# Side-chain changes in a minibinder against an Arsenicicoccus superoxide dismutase family protein

A site built largely from loops poses a mixed chemical problem: a binder must cover nonpolar side chains while satisfying exposed backbone groups and nearby charges. Here the site belonged to a superoxide dismutase family protein from Arsenicicoccus, and the binder was an 81-residue helical miniprotein. Nothing was measured; every structure was computed, and every statement about binding was inferred from those models.

Target sequence: MLSTRLSASLAGLAAVALGGIGPAAAGADTDSHADSRDHGRGRTVHAQLVDRTGAAVGRVTVSSRRGVAQVELRASHLTPGWHGFHLHSVGRCEGDFTSAGSHLNPDGAQHPDHAGDLPQMLVRQDGRATLSFATDRFTAAWLLDQDGSAFIVHSSPDNYANIPTRYAPNGPDQATRSTGDAGTRQACGVVRRR

Starting binder: SKKELFKKIVKQFQEILIEYIKNLNENKPSSSVKRIDPKYLKAQEDQIEEFLEDEGLEDDPEVQKLFEKFKKALKKFLKKI

The predicted pose of the binder on its target:
Amino acid sequence: MLSTRLSASLAGLAAVALGGIGPAAAGADTDSHADSRDHGRGRTVHAQLVDRTGAAVGRVTVSSRRGVAQVELRASHLTPGWHGFHLHSVGRCEGDFTSAGSHLNPDGAQHPDHAGDLPQMLVRQDGRATLSFATDRFTAAWLLDQDGSAFIVHSSPDNYANIPTRYAPNGPDQATRSTGDAGTRQACGVVRRR
Amino acid sequence: SKKELFKKIVKQFQEILIEYIKNLNENKPSSSVKRIDPKYLKAQEDQIEEFLEDEGLEDDPEVQKLFEKFKKALKKFLKKI
Repeated sequence: MLSTRLSASLAGLAAVALGGIGPAAAGADTDSHADSRDHGRGRTVHAQLVDRTGAAVGRVTVSSRRGVAQVELRASHLTPGWHGFHLHSVGRCEGDFTSAGSHLNPDGAQHPDHAGDLPQMLVRQDGRATLSFATDRFTAAWLLDQDGSAFIVHSSPDNYANIPTRYAPNGPDQATRSTGDAGTRQACGVVRRR
Repeated sequence: SKKELFKKIVKQFQEILIEYIKNLNENKPSSSVKRIDPKYLKAQEDQIEEFLEDEGLEDDPEVQKLFEKFKKALKKFLKKI
């Protein structure tokens, strides 16, 4: 009675002699695609900024090319004025955002020379901000290391660890050297490939 | 007001720069005073310029005078460092 061994027909006779007319030198215009052939390619990472309630307040994009990172930020719903803006060494945005750790600092520098020490962001009267800059202190791919990284928007201006000597005769203390006195962490964004 | 915010923003930035120069002079060049990246200062100046445009302050004569004076001072500062 009926047994069916329908086995694999290897119908893959693809064969195909492309006899022909090879694409004639369409190549004259392939230079429009040369960007990927010239150097190492750029890499892009993103971060969605959220405030402590979890509401989206902005986005950061980092694109790298030839060892230079271009950083682009757009934000809203923040308080007007200058805000400290930093990369932190752990890609976690929880609670008061202390989960993000300290400033990104692979070279053991002090503020404002940490790799993660960025330009301050300026928030307009209506709560919006845009910031664009280039840096050679990191690359987009570097921000995705084992612990990841996170952007932090602080509540106060970054003083760049420059305190008048009348207030600190021996120079800035450890907290100032670590953070620039920028205050609490108002927004946080984990760096991701997408 | 947005004009008052502009004056505060410029004053805070200028105070940082002034204090930076004072620390360089008082603590000698080899001290721990950190260098601010000129490209970062330029990025901050650009944000102020965008602020003026977005807030509609470009045509205010007092704001124009203050911002031009600020830009000249920043350019001189950048030549010193």

Each step changed the running best, initially the starting binder, and was compared with it.

## 1. I16V + Y40E

I16V + Y40E underperformed severely in silico. Binder Ile16, in helix 1, had touched target Tyr160, while Tyr40, in helix 2, had covered target Leu118, Pro119 and Phe133 and hydrogen-bonded to Thr135. The variant could not be placed reliably. Putting a carboxylate beside that nonpolar patch may have been costly, but neither change was tested alone.

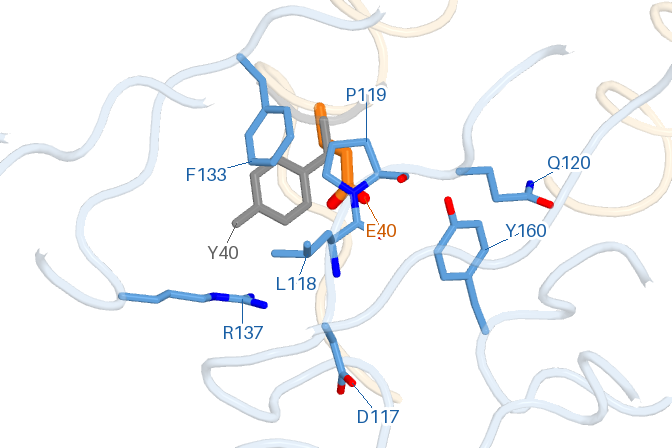
Y40E overlaid on the earlier pose near target Leu118, Pro119 and Phe133, with the old side chain gray, the new one orange and target residues blue. Here and below, any dashes link polar atoms that lie close in one sampled model; some don't hold up in repeat predictions, and the text doesn't count them.

## 2. E50Y + F51W + D54Q

Predicted binding was weaker with E50Y + F51W + D54Q, all in helix 2. The new side chains all touched target Arg124, but its salt bridges to binder Glu50 and Asp54 were gone, as was the hydrogen bond from Glu50 to target Thr130. The pose also moved. Neutral contact seemed a poor substitute for charge pairing.

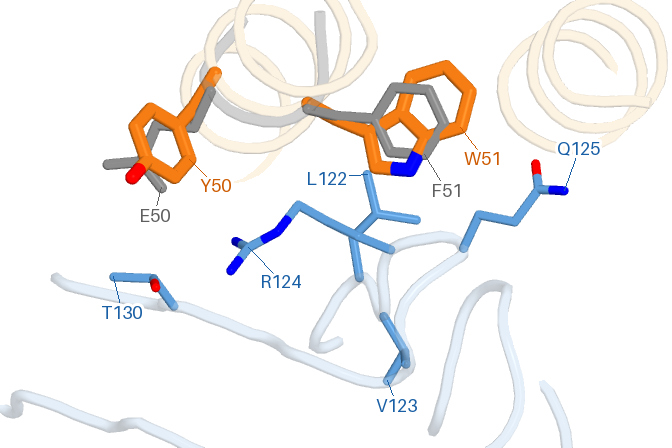
F51W and E50Y beside target Leu122, Arg124 and Thr130.

## 3. Q44S

Q44S left predicted binding essentially unchanged. In helix 2, serine still touched target Trp82 but lacked glutamine's hydrogen bonds to target Tyr160 and the Gln120 backbone, and the pose shifted. Those bonds apparently contributed little on balance. The running best kept Gln44.

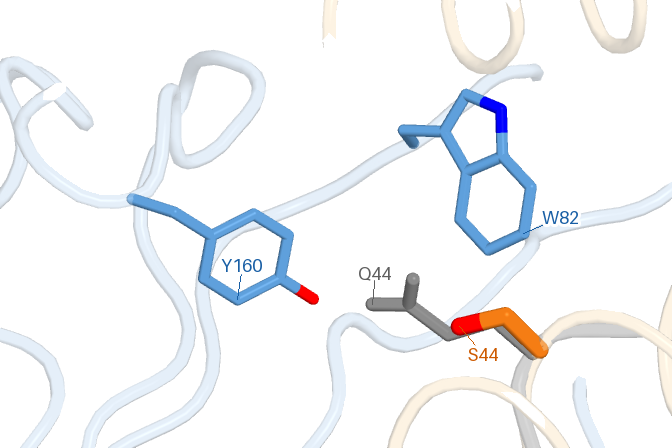
Q44S near target Trp82 and Tyr160, with the old binder overlaid on the new pose.

## 4. E50L + E55R

E50L + E55R was predicted to destabilize the complex greatly. Binder Leu50 touched target Thr130 but could neither hydrogen-bond to it nor pair with Arg124. Binder Arg55 found no lasting partner, whereas Glu55 had bonded to the target's Gln125 backbone. The pose shifted, and distant contacts were lost too. Extra net positive charge near target Arg124 may have contributed.

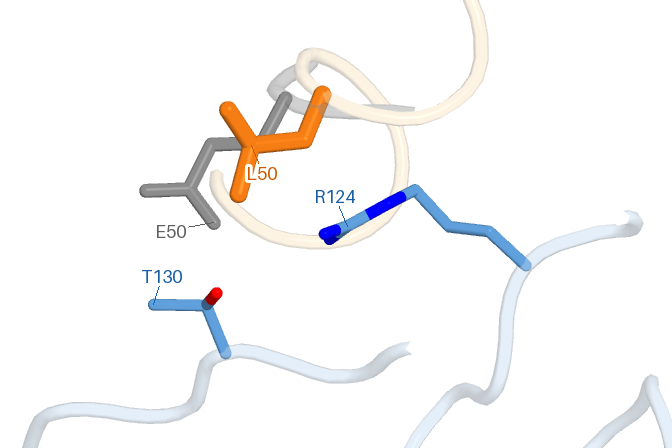
E50L beside target Arg124 and Thr130.

## 5. K2Y + F51L

The K2Y + F51L variant underperformed in silico. Binder Tyr2, near the N-terminus, made fuller contact with target Gln125. Binder Leu51 still met target Leu122 but no longer reached Arg124, suggesting that the broader phenylalanine had bridged the pair better.

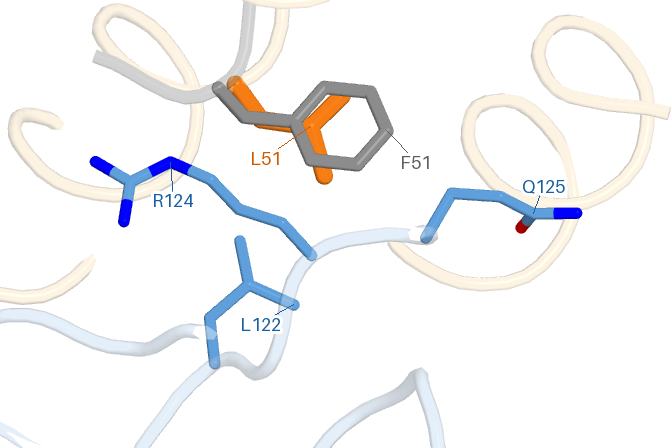
F51L near target Leu122, Arg124 and Gln125.

## 6. I9V + F13M + I16R

I9V + F13M + I16R, all in helix 1, outperformed the starting binder in silico and became the running best. Binder Val9 preserved isoleucine's contacts with target Trp82 and Leu122. Met13 settled against Trp82, which Phe13 had only grazed, perhaps because a flexible chain fitted the indole better. Arg16 exchanged contact with target Tyr160 for a hydrogen bond to the Asp158 backbone. The gain, which could not be assigned to one change, came despite loss of the salt bridge between binder Glu50 and target Arg124.

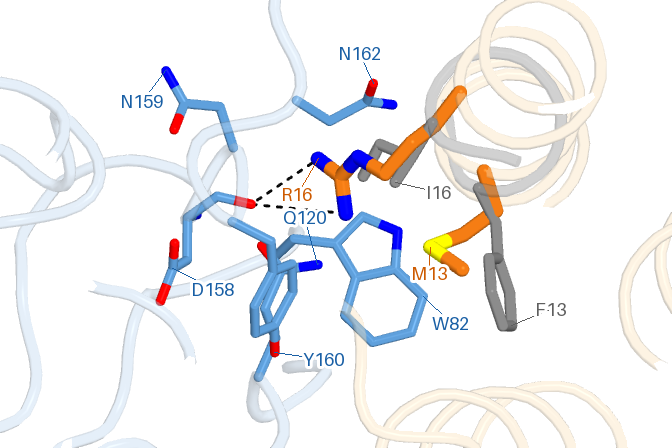
I16R and F13M near target Trp82, Asp158 and Tyr160.

## 7. L5Q + E55P

With L5Q + E55P, predicted binding was much weaker. Binder Gln5, in helix 1, hydrogen-bonded to the backbone of target Val123 and Gln125 but gave up leucine's contact with Pro80. Binder Pro55 removed a like-charge approach to target Asp126, yet formed no steady contact and may have strained helix 2.

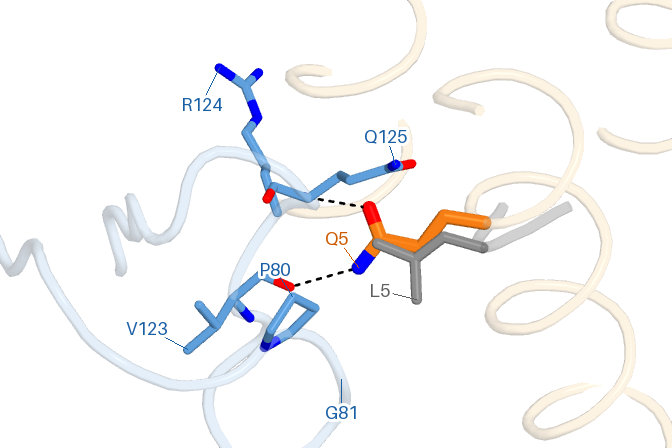
L5Q among target Pro80, Val123, Arg124 and Gln125.

## 8. M13K

M13K alone was predicted to destabilize the complex severely, leaving no dependable model of the bound state. Binder Met13 had rested against target Trp82. Lysine is similarly long and flexible, so its charge, probably hard to solvate there, was the likely problem.

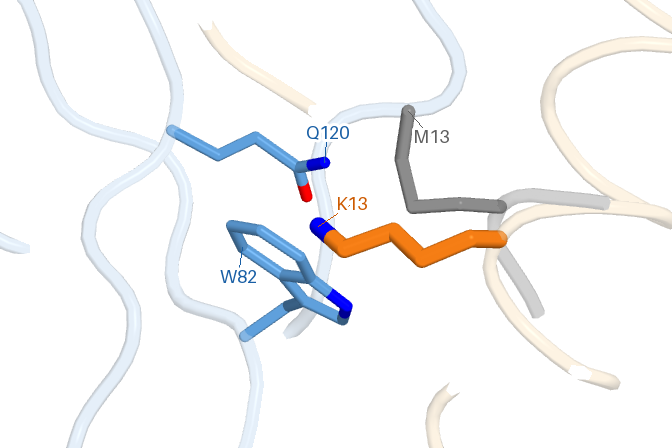
M13K overlaid on the earlier pose beside target Trp82 and Gln120.

## 9. L5R + R35I

L5R + R35I fell far behind the running best in silico. Binder Arg5 retained contact with target Gln125 but lost Pro80 and Arg124, whose positive charge may have repelled it. In the binder's loop, Ile35, like the arginine before it, only brushed target Pro112 and Asp113.

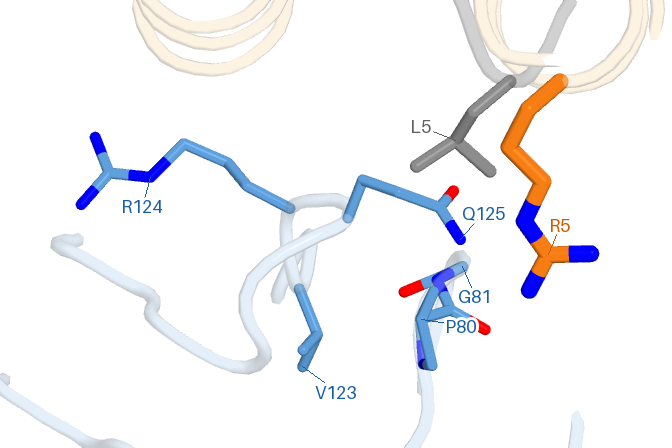
L5R near target Pro80, Arg124 and Gln125.

## 10. Q44R + E50Q

Much weaker binding was predicted for Q44R + E50Q. Binder Arg44 still touched target Trp82 and hydrogen-bonded to Tyr160 instead of Gln120, while Gln50 lost the bond to target Thr130. Since serine had been tolerated at position 44, added bulk or charge seemed a likelier problem there than lost bonding, although E50Q could also have been responsible.

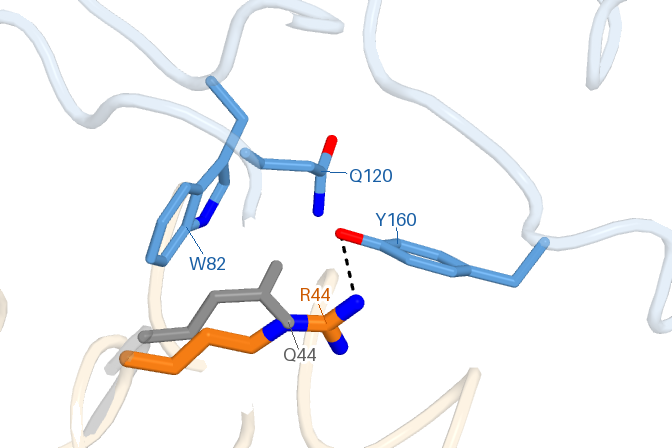
Q44R among target Trp82, Gln120 and Tyr160.

## 11. Y20H + A43M + E50L

Y20H + A43M + E50L underperformed the running best in silico. Binder His20, in helix 1, added a hydrogen bond to target Asn162, and Met43, in helix 2, reached beyond target Pro119 to Phe133. Leu50 lost the bond to target Thr130, which may have outweighed these additions.

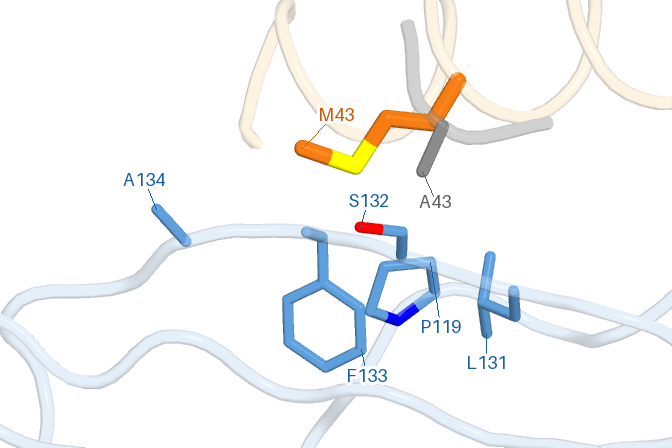
A43M near target Pro119, Leu131 and Phe133.

## 12. Q47V + D54Y + E55H

A large destabilization was predicted for Q47V + D54Y + E55H. Binder Gln47, in helix 2, had hydrogen-bonded to the backbone of target Gln120 and Leu122; valine offered only nonpolar contact with Trp82 and Leu122. Tyr54 traded the salt bridge with target Arg124 for a hydrogen bond to Asp126, and His55 bonded to the target's Gln125 backbone. These new bonds apparently did not compensate: the pose shifted and binder Leu5 lost its contacts.

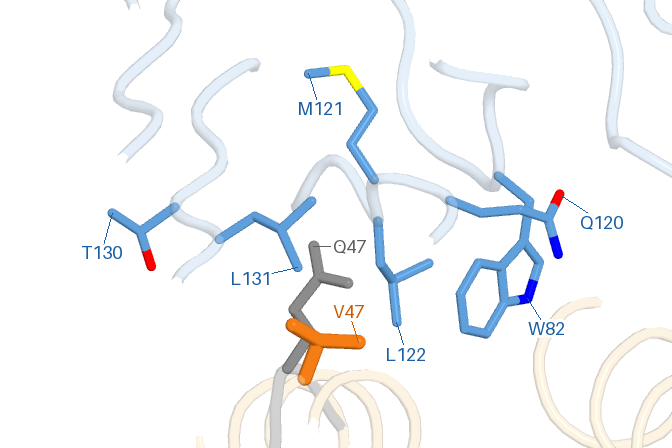
Q47V near target Trp82, Gln120 and Leu122.

## 13. L5Y

L5Y was predicted to stabilize the complex and was carried forward. Binder Tyr5 kept leucine's contacts with target Pro80, Arg124 and Gln125 and added hydrogen bonds to the backbone of Gly81 and Val123. Tyrosine probably suited the site by combining nonpolar coverage with polar bonding, whereas glutamine and arginine had both lost Pro80. Elsewhere, binder Ser32 and Val33 gained contacts with target Asn162.

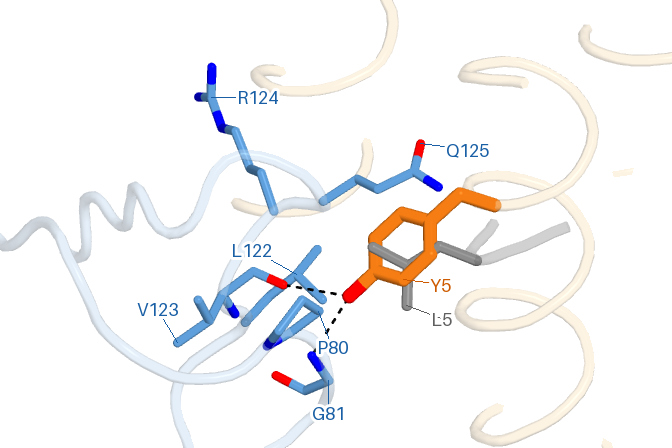
L5Y among target Pro80, Gly81, Val123 and Arg124.

## 14. S32G

S32G made no appreciable difference in silico and was not retained. In the binder's loop, Ser32 had hydrogen-bonded to the backbone of target Tyr160, Ala161 and Asn162. Glycine bonded to Ala161 through its own backbone, suggesting that the hydroxyl was dispensable.

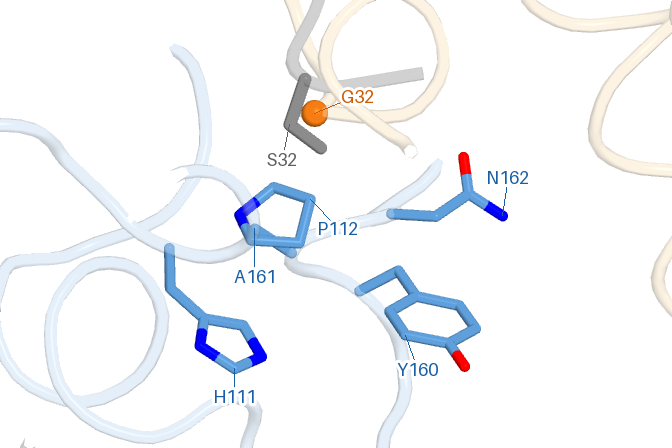
S32G beside target Tyr160, Ala161 and Asn162.

## 15. N23T + Y40N

Predicted binding was stronger with N23T + Y40N, which became the running best. Binder Thr23, in helix 1, preserved the hydrogen bond to target Asn162. Asn40 kept the bond to the target's Asp117 backbone and the contacts with Leu118 and Pro119, but no longer touched Arg137. Binder Tyr20 gained contact with target Tyr160. The contacts did not clearly explain the gain, but an aromatic ring was evidently unnecessary at position 40.

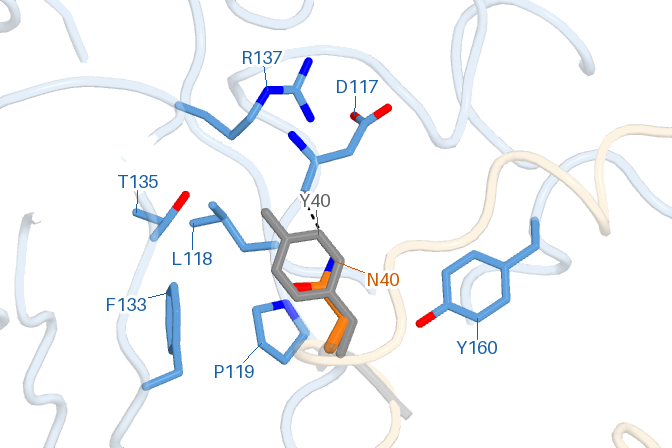
Y40N near target Asp117, Leu118, Pro119 and Arg137.

## 16. K39R

K39R performed on a par with the running best in silico and was not kept. Binder Lys39, in helix 2, had scarcely reached target Ala134, whereas arginine formed a salt bridge with Asp136. Competition from water may have limited the value of this peripheral pair.

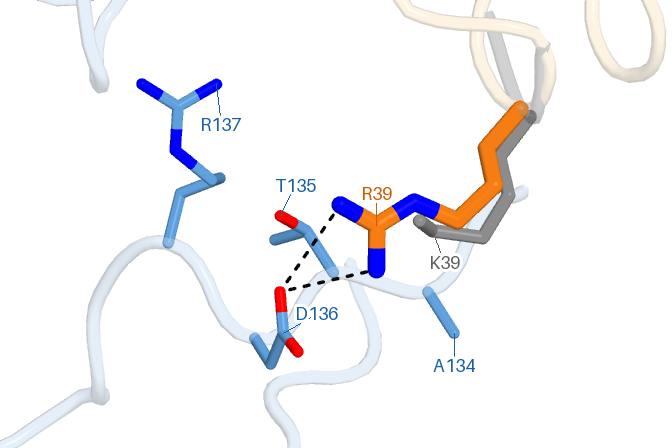
K39R near target Ala134 and Asp136.

## What the predictions favor

The best design came from step 15. It carried L5Y, I9V, F13M, I16R, N23T and Y40N, had a confidently modelled interface, and far outperformed the starting binder in silico.

Final binder: SKKEYFKKVVKQMQERLIEYIKTLNENKPSSSVKRIDPKNLKAQEDQIEEFLEDEGLEDDPEVQKLFEKFKKALKKFLKKI

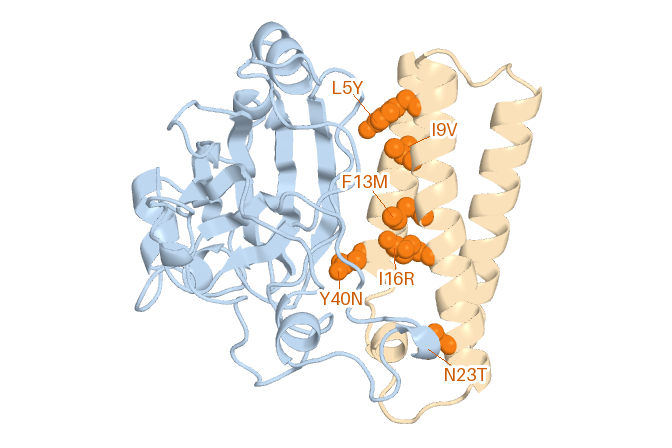
The final complex, with the target pale blue, the binder pale orange and side chains that differ from the start as orange spheres.

The predictions favored nonpolar cover for target Trp82 and Leu122, supplied by binder Val9, Met13, Ile48 and Phe51. They also favored side chains that bond to the target's backbone while lying against its surface: Tyr5 at Gly81 and Val123, Gln47 at Gln120 and Leu122, and Asn40 at Asp117. Acidic Glu50 and Asp54 complemented target Arg124, while binder Tyr20 and Thr23 met the loop around target Asn162. Binder positions 32, 39 and 44 tolerated glycine, arginine and serine, respectively.

The clearest change to avoid was lysine at binder position 13. Combined changes also argued, less directly, against glutamine or arginine at 5, glutamate at 40, arginine at 44, valine at 47, and replacing the acids at 50 and 54 or the phenylalanine at 51.